The starting design is a 92-residue helical minibinder that rests its second and third helices against a Nudix hydrolase from an unclassified Roseibium.

Target sequence: MTIGARVIVLNDKGQVLLVRHSYLKGWYLPGGGIDPGETAGEAAAREVLEEAGVRATEPPELLGLFLNKRGMGRDHVALYVLRDWEPTDVYLLPNREILEADFFDHGQLPEDVTDATRARLDEFSKGKLPTSSYW

Starting binder sequence: SKEIEKVFKEIEKLKKEIEKYLEELKKVAGEDNPDTKVVANFLKNIREDLEKYRKDGPELEEIRNFAFIAKQMLQQLIILYKRAKAEKAANQ

The two are predicted to dock like this:
């Protein structure tokens, strides 16, 4: 049984941050596992800083807790939104793990974004994101 | 060991709190509501892993990691439950 964090990072235009990993195909919400001694919200803030150079200035807000059925129903995602942040000196720059990071309009997501990511973002943009569901 | 049993007691307390949240969610949303079913599945996974660890006799670090995961799940569920309850009260 596992739990990880994923983050909807919004800019002033209401666009969403996606990342492209060097070791995965497609575009994903930034996020990752929760380290010992931190909360899921702290992990959410740490992951967006590490992956995209985005520094939270307020704690990310928990939107929901989701079950990923692909992991035999035992892998969980804590989904956050981050609206209050500042860029750092490595903002959106590539690194060893992240080939590309950029903001996208909700209506113009990359074609190779995962089905789960597309579904959650569509629900979020329409104000219909459930607080608990399947990922 | 004494340390392992202390961690098992912590997990049992966390499980009981999740059980309480599930019962309150059943009252608010119904047993067939998808949110209720997802919480029930979180609880089922905790019960299964707890039973496995008790049978197998885990290393201390294994059971501590399980307790950490269970605590994270409970903390998120409590936040979501409190938000849902507050929103219901504001709409009345």

Binder helix 2 runs from D35 and V38, beside target S132, to E48 and D49, which both form salt bridges with target R74. Helix 3 brings F66, I69 and M73 against target M1, and Q76, I79 and L80 against target L62, on a strand. Every structure and binding outcome here is computed rather than measured. Each step edits the current lead, the best binder so far.

## Step 1: I46->L

Introduce I46->L and what you get is a predicted decline in binding. In helix 2, I46 lies against target M1, while the leucine variant cannot be placed reliably. Side-chain branching may matter here, and isoleucine stays.

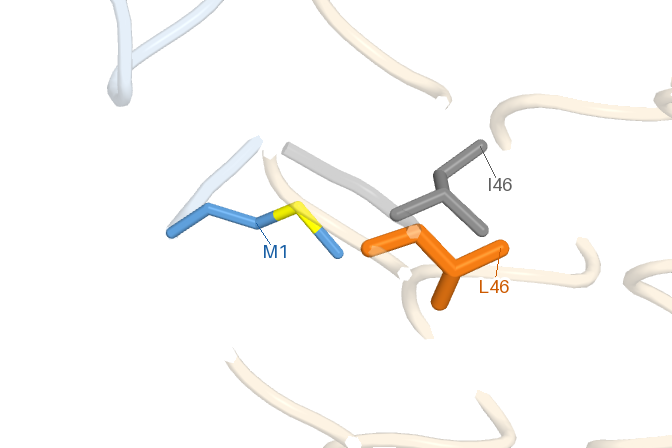
I46->L beside target M1, with the old side chain gray, the new one orange and target residues blue. In every panel, a dashed line is a polar contact in that particular model; some don't hold up in repeat predictions, and the text doesn't count them.

## Step 2: D49->Y

D49->Y on this target: probable impairment, as modelled. Tyrosine lacks the negative charge that pairs D49 with target R74, a plausible cause, although the variant has no dependable pose to inspect. Aspartate stays.

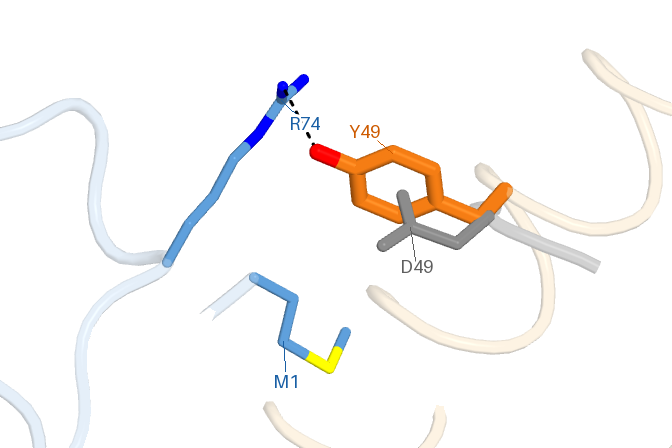
D49->Y with target M1 and R74.

## Step 3: D35->N

Scoring D35->N suggests much better predicted binding. This helix 2 residue still touches target S132 but gives up its hydrogen bond to that backbone. Binder P34, V38 and F42 gain contacts with target Y134, L67 and F66, respectively. Removing the charge may let the helix settle more snugly. This variant becomes the current lead.

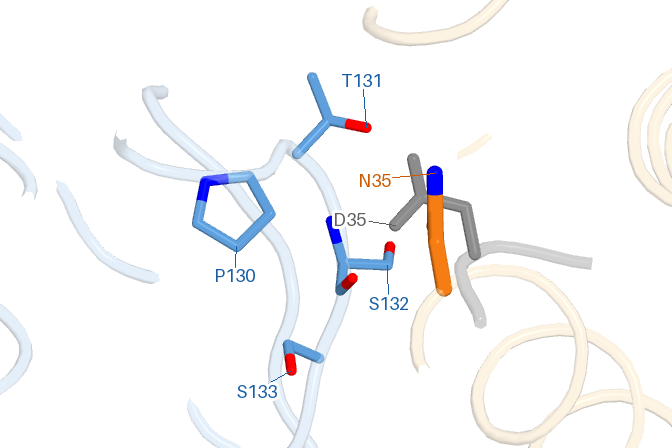
D35->N beside target P130, T131, S132 and S133.

## Step 4: L80->T

Bottom line on L80->T: much poorer predicted binding. From helix 3, L80 covers target L62, G64 and T131, whereas threonine only grazes target T131 and S132. The shorter, more polar side chain probably cannot reach the strand, so leucine stays.

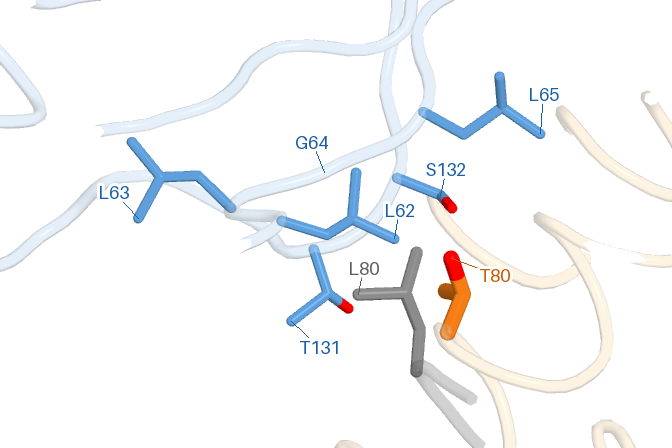
L80->T with target L62 through L65, T131 and S132.

## Step 5: D49->I and Q76->K

Introduce D49->I with Q76->K and predicted binding falls sharply. The binder adopts a different pose. Its residue 49 leaves target R74 for L93, and its residue 76 leaves target L62 for W85, P87 and a salt bridge with D12. Neither edit can be blamed alone, and both are dropped.

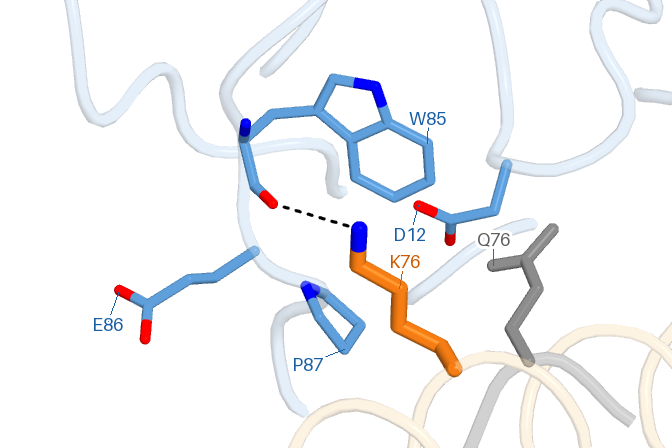
Q76->K near target D12, W85 and P87, with the old binder laid onto the new pose.

## Step 6: Q76->L

For Q76->L, the prediction is a probable improvement. Leucine keeps this helix 3 position against target L62 and adds target A40, though binder N45 stops packing against target R74. A nonpolar side chain likely suits those two nonpolar neighbours better than an amide does. The edit joins N35 in the current lead.

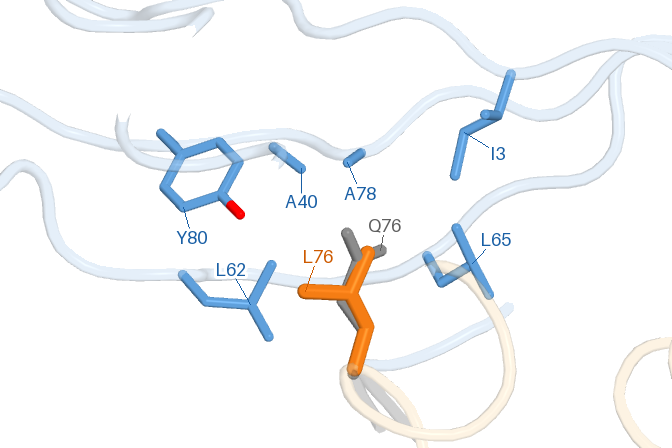
Q76->L among target I3, A40, L62, L65, A78 and Y80.

## Step 7: K37->L and R83->Q

Scoring K37->L with R83->Q suggests essentially unchanged predicted binding. Binder residue 37 only skims target Y134 in either form. In helix 3, glutamine loses arginine's hydrogen bond to the target L62 backbone. That bond seems dispensable, unless the edits offset each other. Neither is kept.

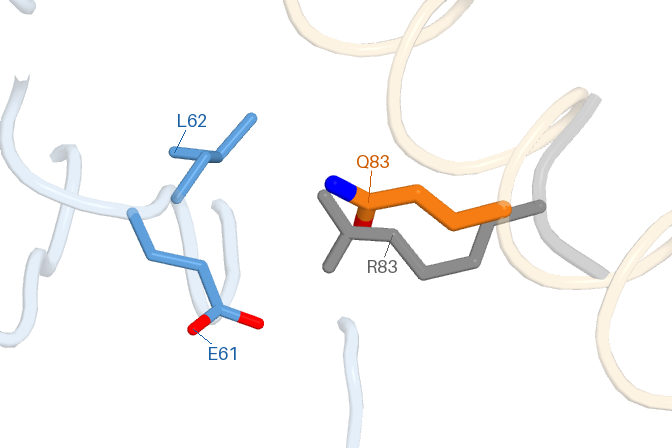
R83->Q beside target E61 and L62.

## Step 8: Q72->N

Bottom line on Q72->N: predicted binding is about the same. In helix 3, Q72 touches target T39 and hydrogen-bonds to the backbone of target E38 and A40. The shorter amide keeps only the A40 bond, apparently at little cost. The current lead retains glutamine.

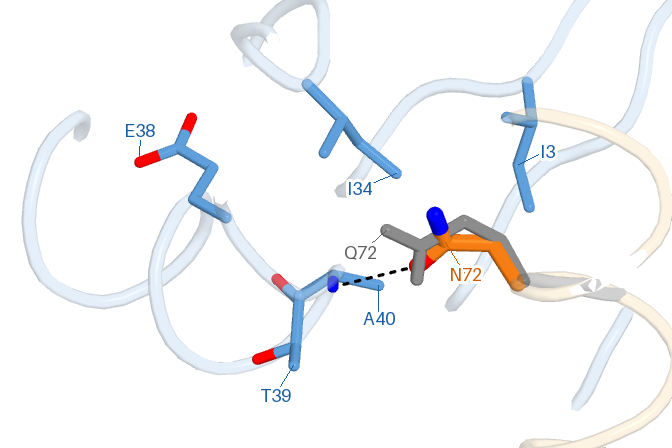
Q72->N with target I3, I34, E38, T39 and A40.

## Step 9: L77->Q

Introduce L77->Q and the expected result is weaker binding. Either side chain reaches from helix 3 to target L65, but an amide is probably a poorer partner for leucine. Binder F42 also shifts from target L65 and F66 to M1. Despite new hydrogen bonds elsewhere, the edit is dropped.

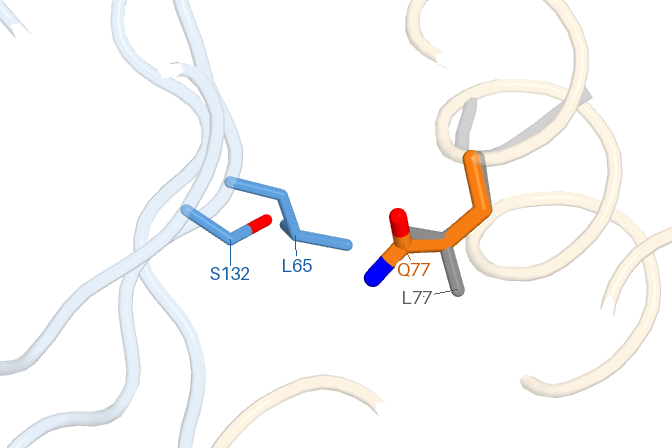
L77->Q beside target L65 and S132.

## Step 10: E61->K and Q72->N

E61->K with Q72->N on this target: a probable wash in the prediction. Binder residue 61, in helix 3, has no lasting target contact with either charge. Binder N72 now loses both backbone hydrogen bonds to target E38 and A40, suggesting that they contribute little. Neither edit is carried forward.

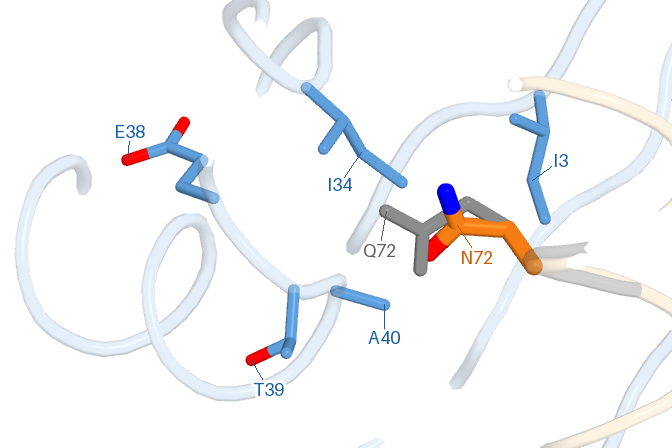
Q72->N near target I3, I34 and E38 through A40.

## Step 11: L76->K

Scoring L76->K points to much poorer predicted binding. Binder L76 nestles against target A40 and L62, and with lysine no trustworthy pose emerges. Burying a charge in this nonpolar patch is probably costly, which also fits step 5. Leucine stays.

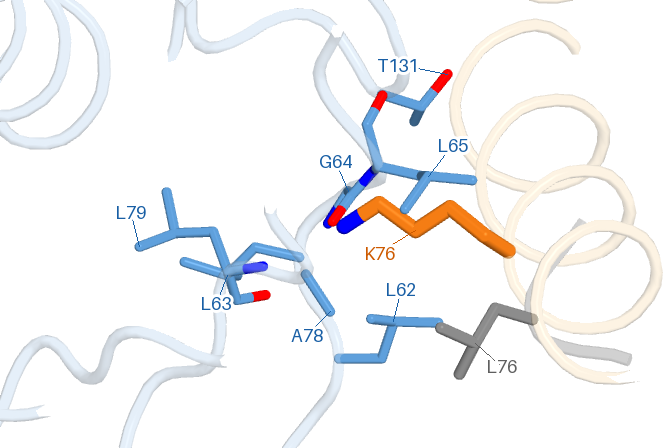
L76->K laid onto the earlier design's pose, near target L62, L65 and A78.

## Step 12: M73->A

Bottom line on M73->A: a large predicted loss of binding. Methionine extends from helix 3 to target M1 and H76, while alanine scarcely reaches target I3. Binder F42 also loses target F66 and L67. Trimming the side chain likely leaves a gap in the interface, so methionine stays.

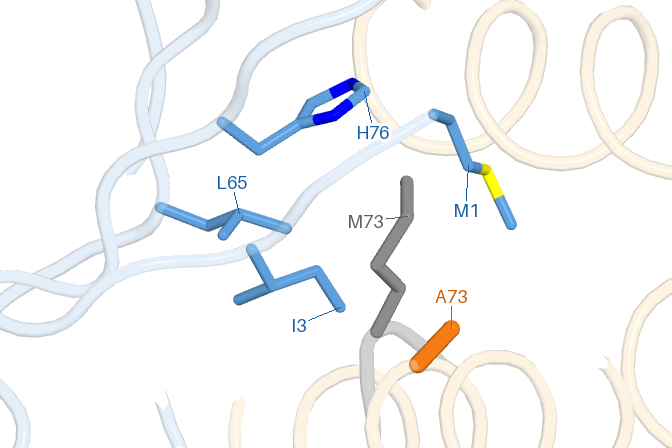
M73->A among target M1, I3, L65 and H76.

## Step 13: N41->D and N45->T

Introduce N41->D with N45->T and modelled binding declines. In helix 2, D41 keeps target L67 and adds a hydrogen bond to target Y134. Binder T45 touches target M1 and H76 but lacks asparagine's hydrogen bonds to target G73, R74 and H76. Losing that network may outweigh the gain, though the edits are not tested separately. Both are dropped.

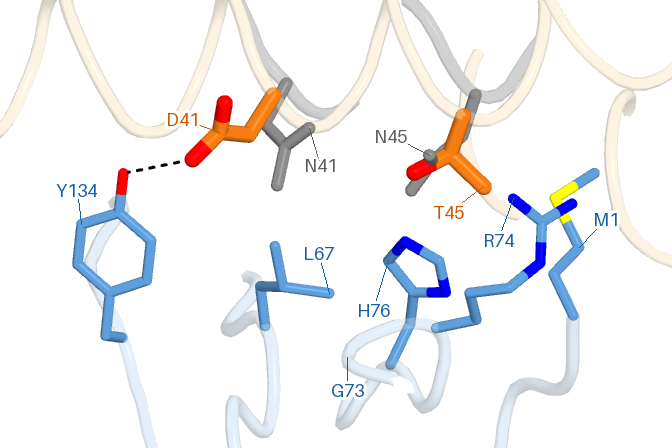
N41->D and N45->T with target M1, L67, G73, R74, H76 and Y134.

## Step 14: D49->F

D49->F on this target: severe impairment is predicted. The salt bridge to target R74 disappears, and phenylalanine finds no steady partner. As with tyrosine, an aromatic ring seems a poor substitute for the charge. Aspartate stays.

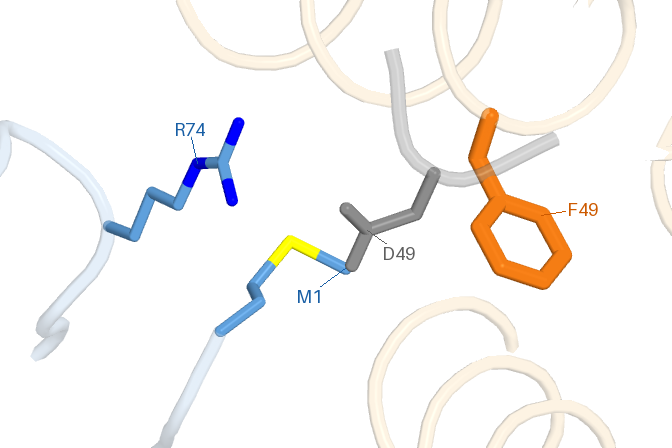
D49->F with target M1 and R74.

## Step 15: F68->M

Scoring F68->M suggests little change in predicted binding. In helix 3, F68 leans on target loop residues I34 and P36, while methionine makes no consistent contact. Binder M73 gains target L65, which may compensate. The current lead keeps phenylalanine.

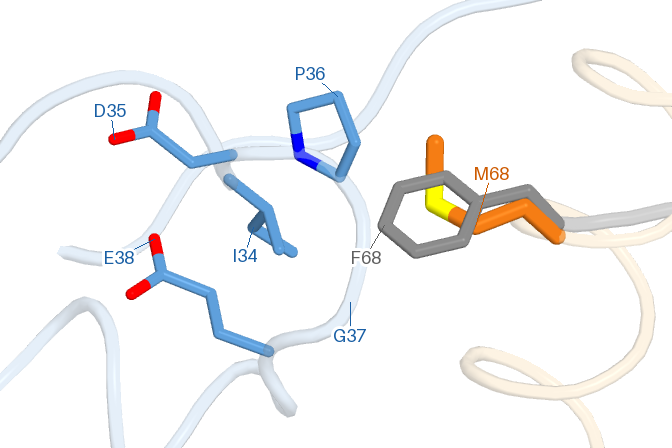
F68->M beside target I34 through E38.

## Step 16: Y21->F

Bottom line on Y21->F: far weaker computed binding. In helix 1, Y21 only brushes target T131, and removing its hydroxyl leaves no steady contact. Binder V38 loses target S132 and Y134, hinting at an indirect effect on helix 2, but the direct contacts do not explain so large a drop. Tyrosine stays.

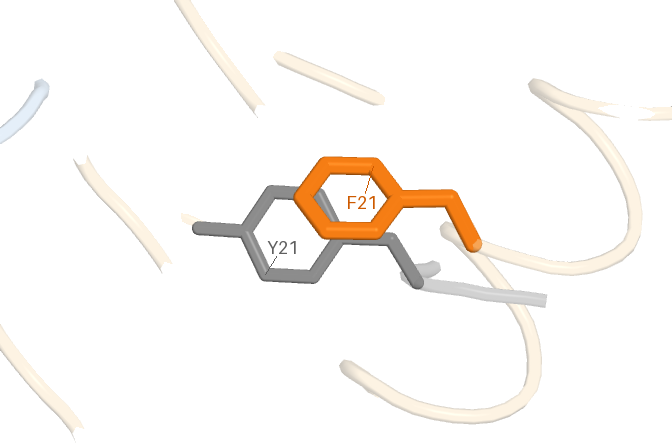
Y21->F with the old binder laid onto the new pose and no target residue close enough to draw.

## Step 17: I46->L and E48->D

Introduce I46->L with E48->D and predicted binding drops steeply. Binder L46 still meets target M1, but D48 loses glutamate's salt bridge to target R74, probably because it is too short. Since I46->L was unfavorable alone in step 1, the bridge may not be the whole explanation. Both edits are dropped.

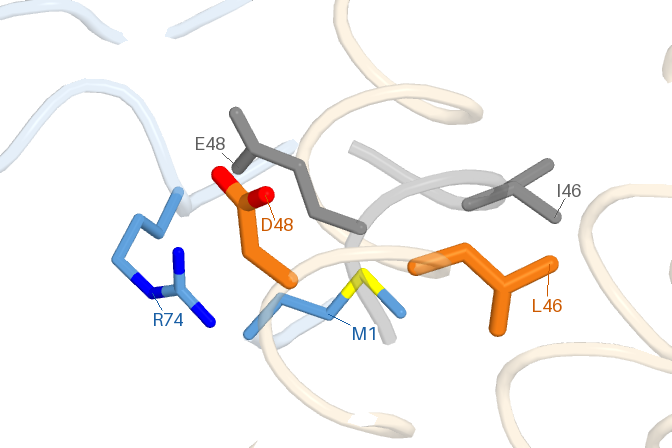
I46->L and E48->D with target M1 and R74.

## Step 18: L25->F and V38->S

For L25->F with V38->S, the prediction is a probable improvement. Binder residue 25, in helix 1, has no stable target contact in either form. In helix 2, V38 lies against target L67 and S132 through Y134. Serine instead touches target L65 and hydrogen-bonds to the backbone of target L65 and S133. Binder P34 gains target P130 through S132, while binder F42 loses target L65 through L67.

A small polar side chain may suit this stretch of backbone, but F25 could also help from within the binder, so the pair shares the credit. Both enter the current lead.

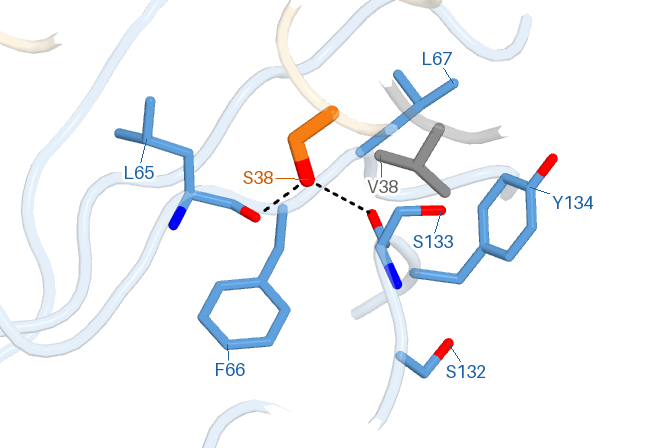
V38->S with target L65 through L67 and S132 through Y134.

## Step 19: I69->V

Scoring I69->V suggests about the same predicted binding. Valine preserves this helix 3 position's contacts with target M1 and I3 and adds T2. Either branched nonpolar side chain appears adequate, and isoleucine stays.

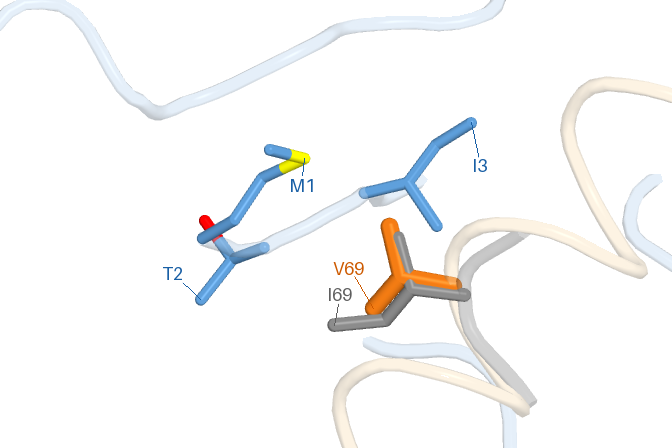
I69->V beside target M1, T2 and I3.

## The final design

The best design carries L25->F, D35->N, V38->S and Q76->L. It is predicted to bind far better than the start, with a confidently modelled interface.

Final binder sequence: SKEIEKVFKEIEKLKKEIEKYLEEFKKVAGEDNPNTKSVANFLKNIREDLEKYRKDGPELEEIRNFAFIAKQMLQLLIILYKRAKAEKAANQ

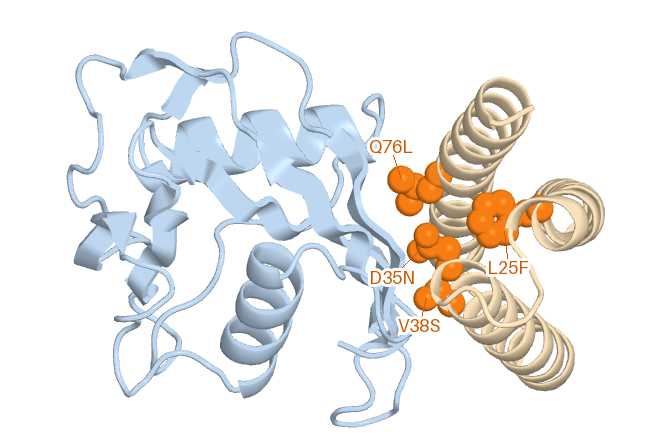
The final complex, with the target pale blue, the binder pale orange and side chains that differ from the start as orange spheres.

## What this target wants

On binder helix 3, the predictions favor sizeable nonpolar side chains: M73, L76, L77 and L80, facing the target surface around A40, L62 and L65. On helix 2 they favor acidic E48 and D49 opposite target R74, isoleucine at 46, and neutral asparagine over aspartate at 35. Hydrogen bonding from binder S38 and N45 also looks useful, although that evidence comes from paired edits, with S38 accompanied by F25. Binder positions 37, 61, 68, 69, 72 and 83 tolerate the substitutions tried.

For the binder, the predictions argue against lysine at 76, aromatic rings at 49, alanine at 73 and polar replacements at 77 or 80. They also call for care with conservative edits such as I46->L and Y21->F, even where the residue hardly meets the target.